The target is an Actinomycetes protein of the VOC (vicinal oxygen chelate) family, and the sequence used here may be a single domain of it.

Target sequence: MTAVLAAVPVGDLDAAQHSYERLLGTSPSASPMPGLAQWDLGDGVLQIVLDADRAGGGLVTLMFDDLAAAAEAVRGRGIELEVAAGEVVSAVTRVLDPDGNAITLVEA

The starting design was an 80-residue minibinder: QKVRIKYFKFSDGKIYKAVLEKLKGKKLYILYIYDEDNYLVAQAFVTKKGIFFEKPNNIDEEFAEKYYYKAKELIKEFLQ

In silico complex, binder last:
């Protein structure tokens, strides 16, 4: 799983952290400062940032070597997903976080 | 990994940062577009098959279309 640094604005840091923990299957790697939680995801970093004015306007794409396997693990954590074949990317699925930020999972 | 960066003024009068990254060992480029507050507002995966474009969920569709055309222009400029 990989993402180049993506900062995602959220309205409630604790609620968002719980949601991202379920999606990602792990707790944050760090909390470098108040209002920020961070996951180190191999070659990339995902941050959620407390920013109520921008919450829901965020975008992150997470890249997987095997999206079918990743999606099955995510479903096992209680999140519904439907993986589709893509034209440019091999496979894709999309979810929203609690604030409506767009999270795209791809197999490129 | 080689990273290339450009700044541009968009139709809204604001300054944006475009970042192009080539993934090491893959025939894949990723374009990132950040706004003045450094939030990611558009992203594209670029392969020989084409462009896979991503935008925020709550963005106006007409404005999202402008991001898409700008992304295509930037990709050409970066890769020529």
């Amino acid at each position: 799983m990989t993402a180049v640094l993506a900062a995602v604005p959220v309205g409630d840091l604790d609620a968002a952290q719980h949601s991202y923990e379920r999606l990602l299957g792990t707790s944050p790697s760090a909390s470098p400062m108040p209002g920020l939680a961070q996951w180190d995801l191999g070659d990339g970093v995902l941050q959620i940032v407390l920013d109520a004015d921008r919450a829901g306007g965020g975008l992150v794409t997470l890249m997987f070597d095997d999206l079918a396997a990743a999606a099955e693990a995510v479903r096992g954590r209680g999140i519904e997903l439907e993986v589709a074949a893509g034209e440019v990317v091999s496979a894709v699925t999309r979810v929203l976080d609690p604030d409506g930020n767009a999270i795209t999972l791809v197999e490129a | 990994q080689k990273v290339r960066i450009k700044y541009f003024k968009f139709s809204d009068g604001k300054i944006y940062k475009a970042v192009l990254e080539k993934l090491k060992g893959k025939k894949l480029y990723i374009l990132y577009i950040y706004d003045e507050d450094n939030y990611l507002v558009a992203q594209a995966f670029v392969t020989k098959k084409g462009i896979f474009f991503e935008k925020p969920n709550n963005i106006d569709e007409e404005f999202a279309e402008k991001y898409y055309y700008k992304a295509k222009e930037l990709i050409k400029e970066f890769l020529q």

The site was a largely nonpolar stretch of the target's strands, including A7, L59, T61, M63, T104 and V106. It was bordered by the charged D51, R54 and R94 and by a loop carrying V88 and V89. The binder met it with its own strands and loops.

All structures here were predicted, and every effect on binding was judged from a computed interface, with nothing measured. Each round changed the baseline, meaning the best design so far, and was compared with it.

## Round 1: K26Y

K26Y underperformed the baseline in silico by a wide margin. The binder's K26 sat in a loop and only grazed the target's M63 and D65. With tyrosine there, the complex could not be modelled with confidence, leaving no reliable contacts to explain the drop.

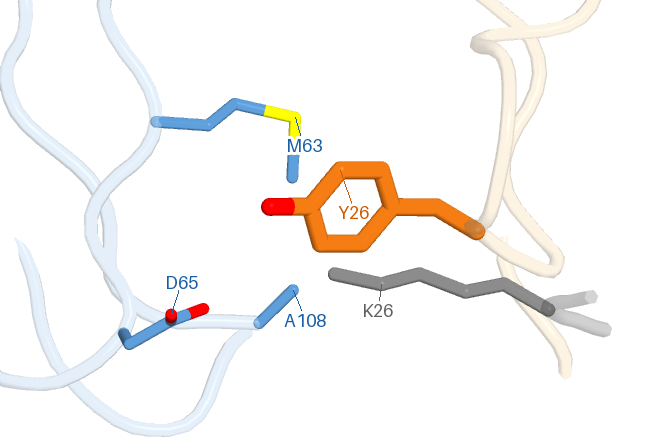
K26Y is shown with the target's M63, D65 and A108, with the old side chain in gray, the new one in orange and target residues in blue. Here and below, any dashes link polar atoms that lie close in one sampled model; only those that persist from model to model count as bonds in the text.

## Round 2: D35S

D35S underperformed in silico and was dropped. The binder's loop residue D35 had formed a salt bridge with the target's R54, whereas the shorter, uncharged serine hardly reached it. The lost charge pairing was the likely cost.

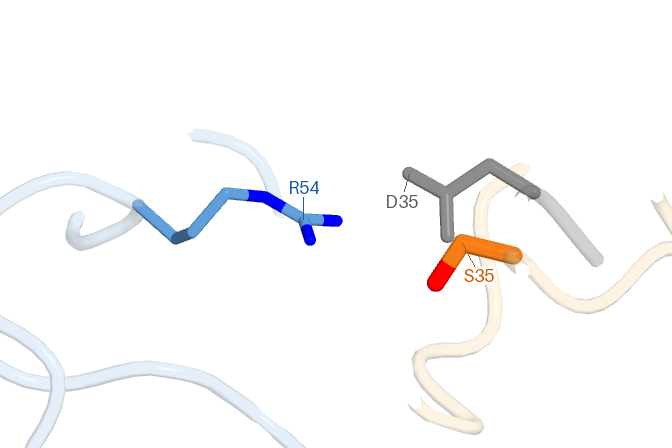
D35S is shown beside the target's R54.

## Round 3: Y39W

Y39W performed on a par with the baseline in silico and was not kept. The binder's loop residue Y39 had packed against the target's A7, P9 and R54 and hydrogen-bonded to D51. Tryptophan lost that bond but kept the packing and added the target's V8, while the binder's P56 settled against the target's G57. Extra packing may have offset the missing bond.

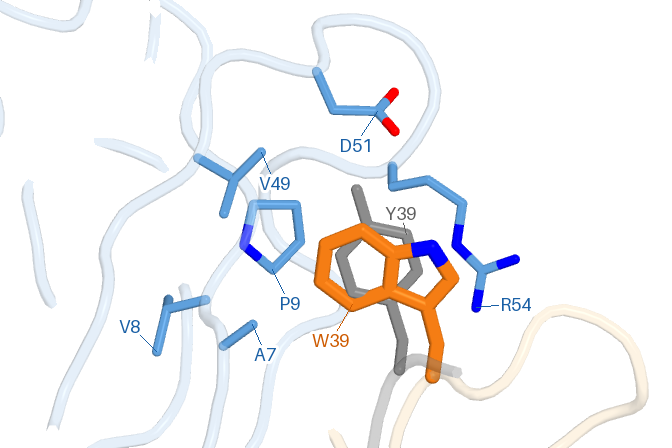
Y39W is shown with the target's A7, V8, P9, V49, D51 and R54.

## Round 4: T47S

T47S outperformed the baseline in silico and replaced it. On the binder's fourth strand, T47 had rested against the target's V88, which serine only brushed. Meanwhile, the binder's K26 and L28 gained packing against the target's A108, and K26 hydrogen-bonded to its backbone. Removing a methyl group may have let the binder settle into a slightly different fit.

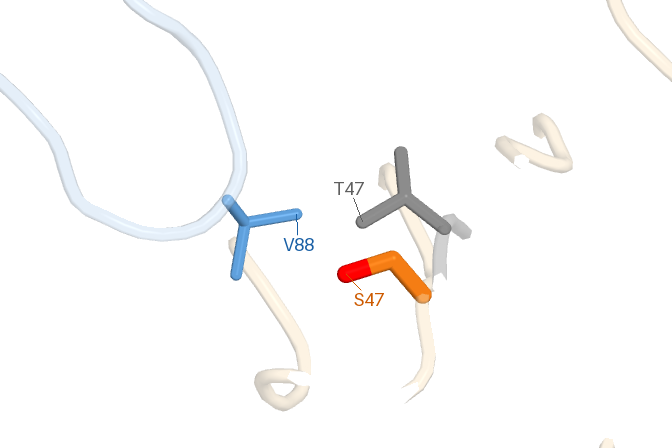
T47S is shown beside the target's V88.

## Round 5: K26H, Y32F and E54M

Together, K26H, Y32F and E54M matched the baseline in silico, so it stayed in place. H26 still packed against the target's A108 but lost the backbone hydrogen bond. On the third strand, F32 covered the target's V4 as tyrosine had.

On the fifth strand, M54 kept its packing with the target's T104 but lost the hydrogen bond to it and the contact with L59. The binder's K55 backbone also lost its bond to the target's R94. These polar contacts appeared dispensable, at least in this combination.

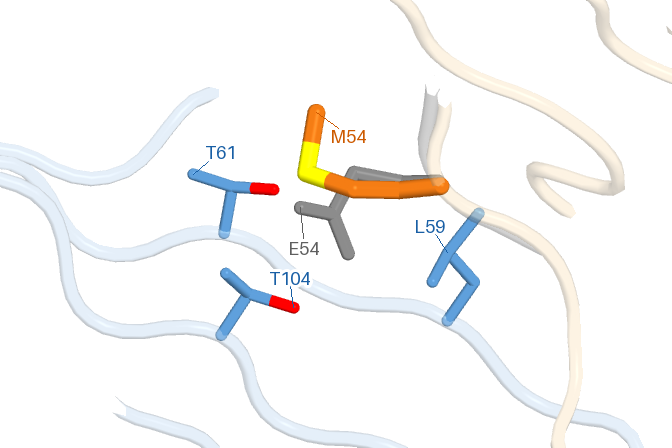
E54M is shown with the target's L59, T61 and T104.

## Round 6: F52M

With F52M, the design outperformed in silico and became the baseline. F52, on the binder's fifth strand, had packed against the target's V88, V89, V92 and T104, while methionine kept only V88 and V89. The binder's E54 gained a salt bridge with the target's R94, as the K55 backbone lost its bond to that arginine. A flexible side chain may have suited the valines better than a rigid ring, despite touching less of the target.

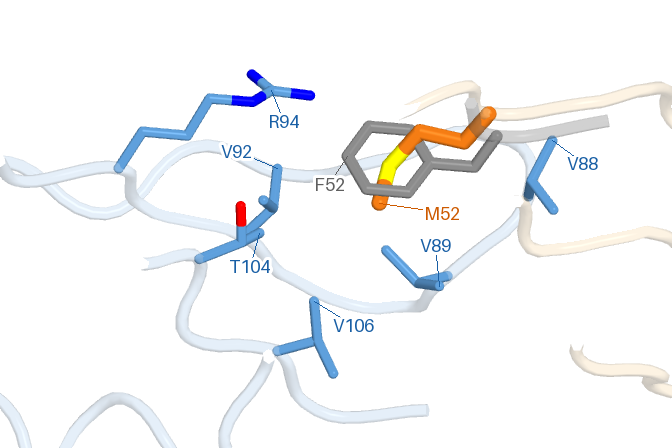
F52M is shown with the target's V88, V89, V92, R94, T104 and V106.

## Round 7: D35T, Y39I and M52F

The combination of D35T, Y39I and M52F underperformed in silico and was set aside. T35 lost the salt bridge with the target's R54. I39 still packed against the target's A7, P9 and R54, but lost V49 and the hydrogen bond to D51. F52 regained the target's V92.

New backbone hydrogen bonds, from the binder's N38 to the target's A7 and from the binder's L40 to the target's L59, did not make up the difference. No single change could be blamed, although the result agreed with rounds 2 and 6.

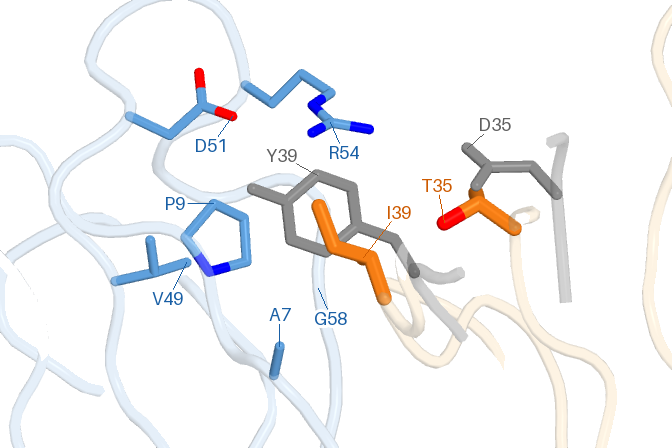
Y39I and D35T are shown with the target's A7, P9, V49, D51, R54 and G58.

## Round 8: V46A

V46A made little difference in silico and was not adopted. Valine and alanine alike, on the binder's fourth strand, only skimmed the target's V88, so there was little contact to lose.

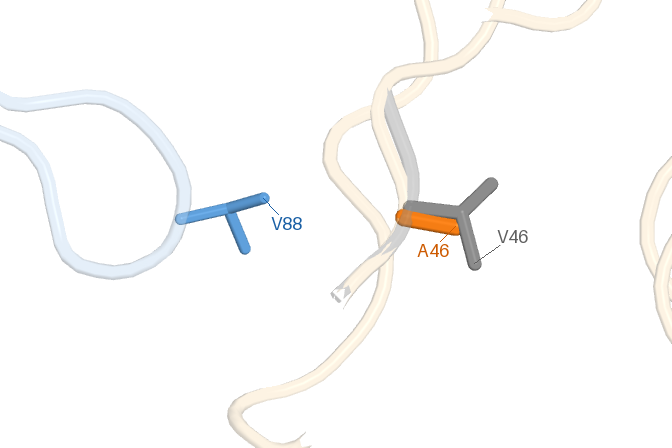
V46A is shown beside the target's V88.

## Round 9: V3I

V3I came out level in silico, leaving the baseline unchanged. Neither side chain at this binder loop position touched the target consistently. Elsewhere, the binder's F45 lost its packing against the target's M63 at no evident cost.

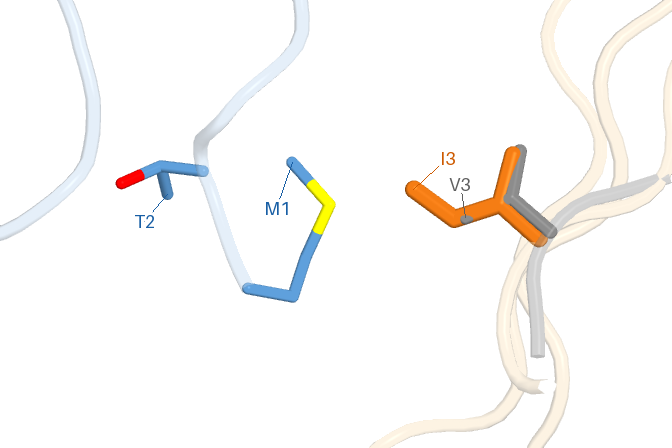
V3I is shown with the target's M1 and T2.

## Round 10: D37E, A42M and F45Y

A variant carrying D37E, A42M and F45Y underperformed in silico and was discarded. In the binder's loop, E37 preserved the salt bridge with the target's R54. On the fourth strand, M42 made no more contact with the target's L59 than alanine had.

Y45, on the same strand, kept the packing against the target's T61, V89 and V106 and added a hydrogen bond to T61, but lost M63. Placing a hydroxyl in this mostly nonpolar patch may have been costly, though the changes were not tested separately.

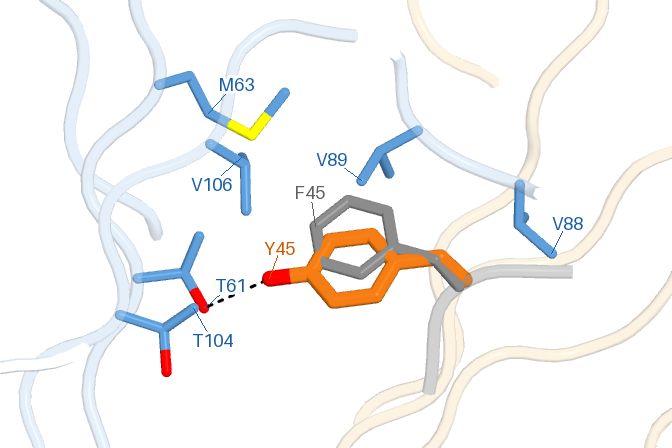
F45Y is shown with the target's T61, M63, V88, V89, T104 and V106.

## Round 11: E21R

E21R tied with the baseline in silico and was left out. The change reversed a charge on the binder's second strand, but neither residue had a lasting target contact, which probably explained the indifference.

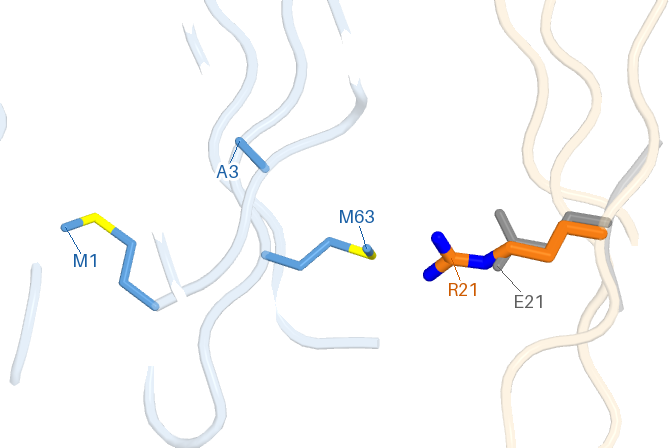
E21R is shown with the target's M1, A3 and M63.

## Round 12: N57S

In silico, N57S performed much like the baseline, which was retained. The binder's loop residue N57 had packed against the target's L96, while serine instead hydrogen-bonded to the backbone of the target's G100. The binder's P56 also lost contact with the target's L59. The exchange of packing for a polar contact seemed roughly even.

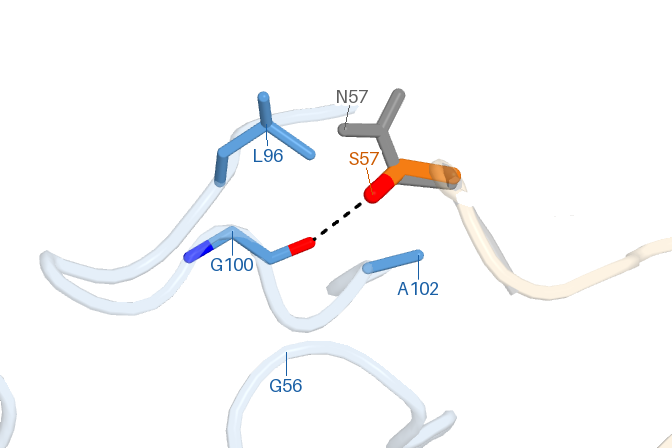
N57S is shown with the target's G56, L96, G100 and A102.

## Round 13: E21R, Y39L and E54D

E21R, Y39L and E54D together underperformed in silico and were not carried forward. R21 only grazed the target's V4, and D54 kept glutamate's contacts with the target's R94 and T104. L39 held on to the target's P9 and R54 and reached G57, but gave up A7, V49 and the bond to D51.

Elsewhere, the binder's Q43 gained packing with the target's L59, the binder's K55 backbone bonded to R94 again, and the binder's F45 lost M63. Since E21R alone had been neutral and D54 preserved its contacts, losing the aromatic ring at position 39 was the likeliest cause, though an unproven one.

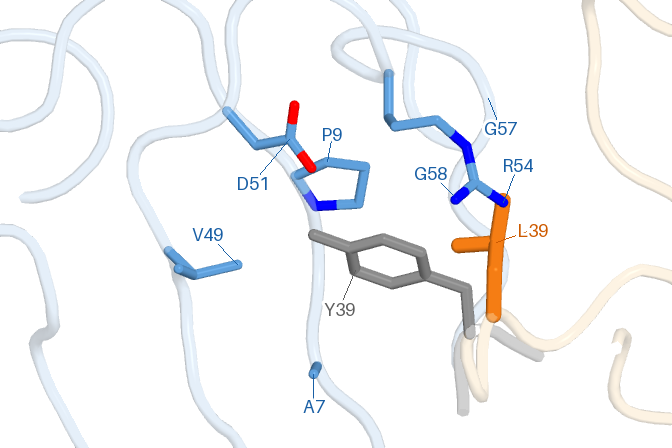
Y39L is shown with the target's A7, P9, V49, D51, R54, G57 and G58.

## Round 14: V19S

V19S had no clear effect in silico and was not kept. This position on the binder's second strand made no consistent target contact with either a nonpolar or a polar side chain.

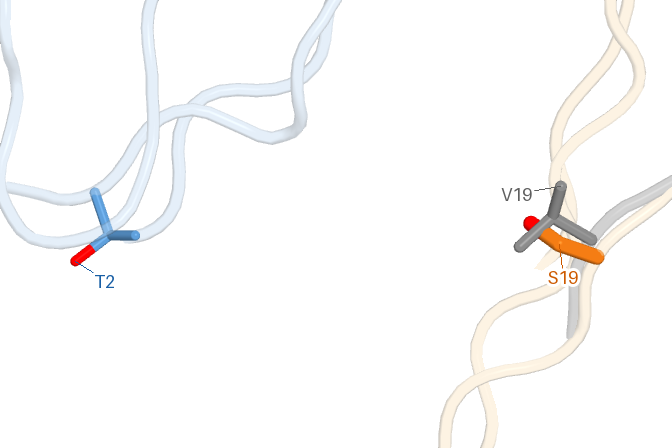
V19S is shown with the target's T2.

## Round 15: E54L, K55Y and F63E

The design with E54L, K55Y and F63E outperformed in silico, and all three changes entered the baseline. L54 gave up the salt bridge with the target's R94 and the hydrogen bond to T104, but still packed against T104. In the adjoining loop, Y55 only brushed the target's L59 and A102, as lysine had. Position 63, in the binder's helix, stayed clear of the target, while the binder's N58 gained contact with the target's G56.

Leucine may have suited the nonpolar surroundings of T104 better than a charged group. However, the contacts did not clearly explain the gain, and no change could be credited alone.

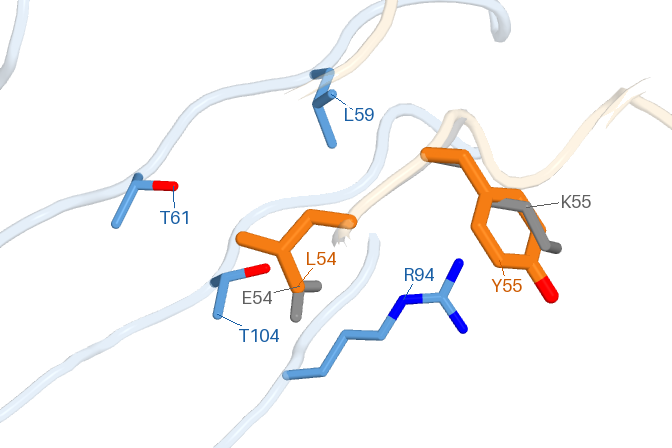
E54L and K55Y are shown with the target's L59, T61, R94 and T104.

## Round 16: Y34F

Y34F ran even with the baseline in silico and was not adopted. Y34, on the binder's third strand, had hydrogen-bonded to the target's L5 backbone at the start, but by now only skimmed V4 and L5. Phenylalanine packed against L5, suggesting that the hydroxyl was not needed.

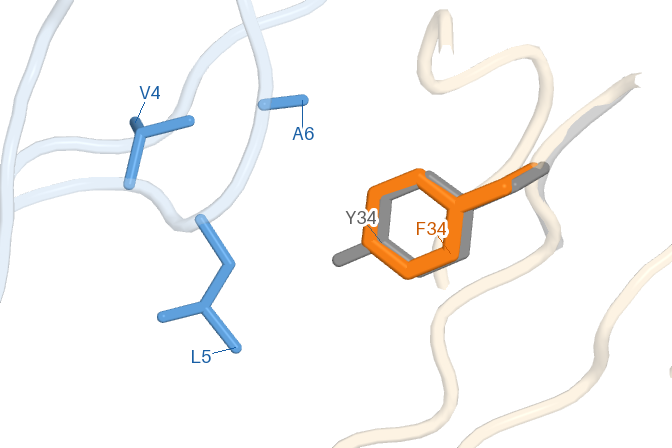
Y34F is shown with the target's V4, L5 and A6.

## Round 17: V46Y

V46Y was also comparable in silico, so the baseline stood. Tyrosine, like valine, made only glancing contact with the target's V88. Along with round 8, this suggested that side-chain size mattered little at this binder position.

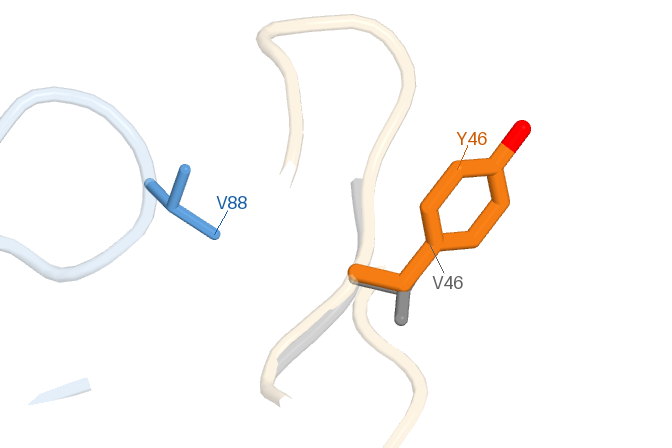
V46Y is shown beside the target's V88.

## The resulting design

The best design came from round 15 and carried T47S, F52M, E54L, K55Y and F63E. It outperformed the starting design in silico by a wide margin, and its interface was predicted with confidence.

Final sequence: QKVRIKYFKFSDGKIYKAVLEKLKGKKLYILYIYDEDNYLVAQAFVSKKGIMFLYPNNIDEEEAEKYYYKAKELIKEFLQ

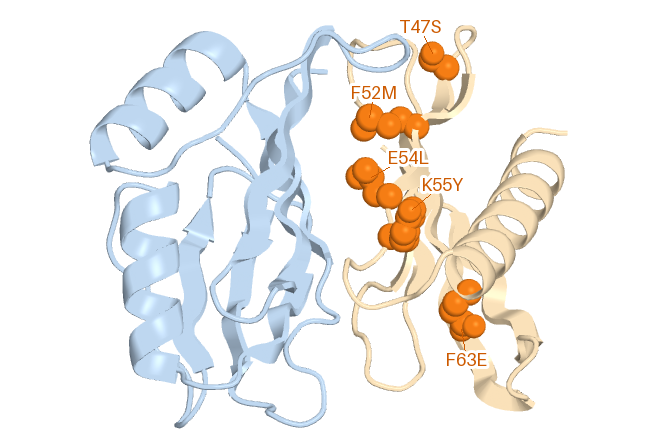
The final complex is shown with the target in pale blue, the binder in pale orange and the side chains that differ from the start as orange spheres.

## What the predictions favor

At the target's R54, the predictions favored acidic partners at binder positions 35 and 37, and both variants with a neutral residue at 35 underperformed. Next to them, position 39 appeared to need a large aromatic side chain, tyrosine or tryptophan, over the target's A7 and P9.

Across the nonpolar face, the binder's F45 covered the target's T61, V89 and V106, and the binder's Q43 hydrogen-bonded to T61. The binder's L40, L23 and Y32 lay against the target's L59, M63 and V4, respectively. Near the target's V88 and V89, the predictions favored a small serine at binder position 47 and a flexible methionine at 52. Position 54 could pack against the target's T104 without a charge, while the binder's K26 and L28 held the edge at A108.

The predictions argued most directly against tyrosine at binder position 26 and against losing the acid at 35. Aliphatic residues at 39 and tyrosine at 45 were also suspect, though seen only alongside other changes. The substitutions tried alone at positions 3, 19, 21, 34, 46 and 57 offered no predicted gain.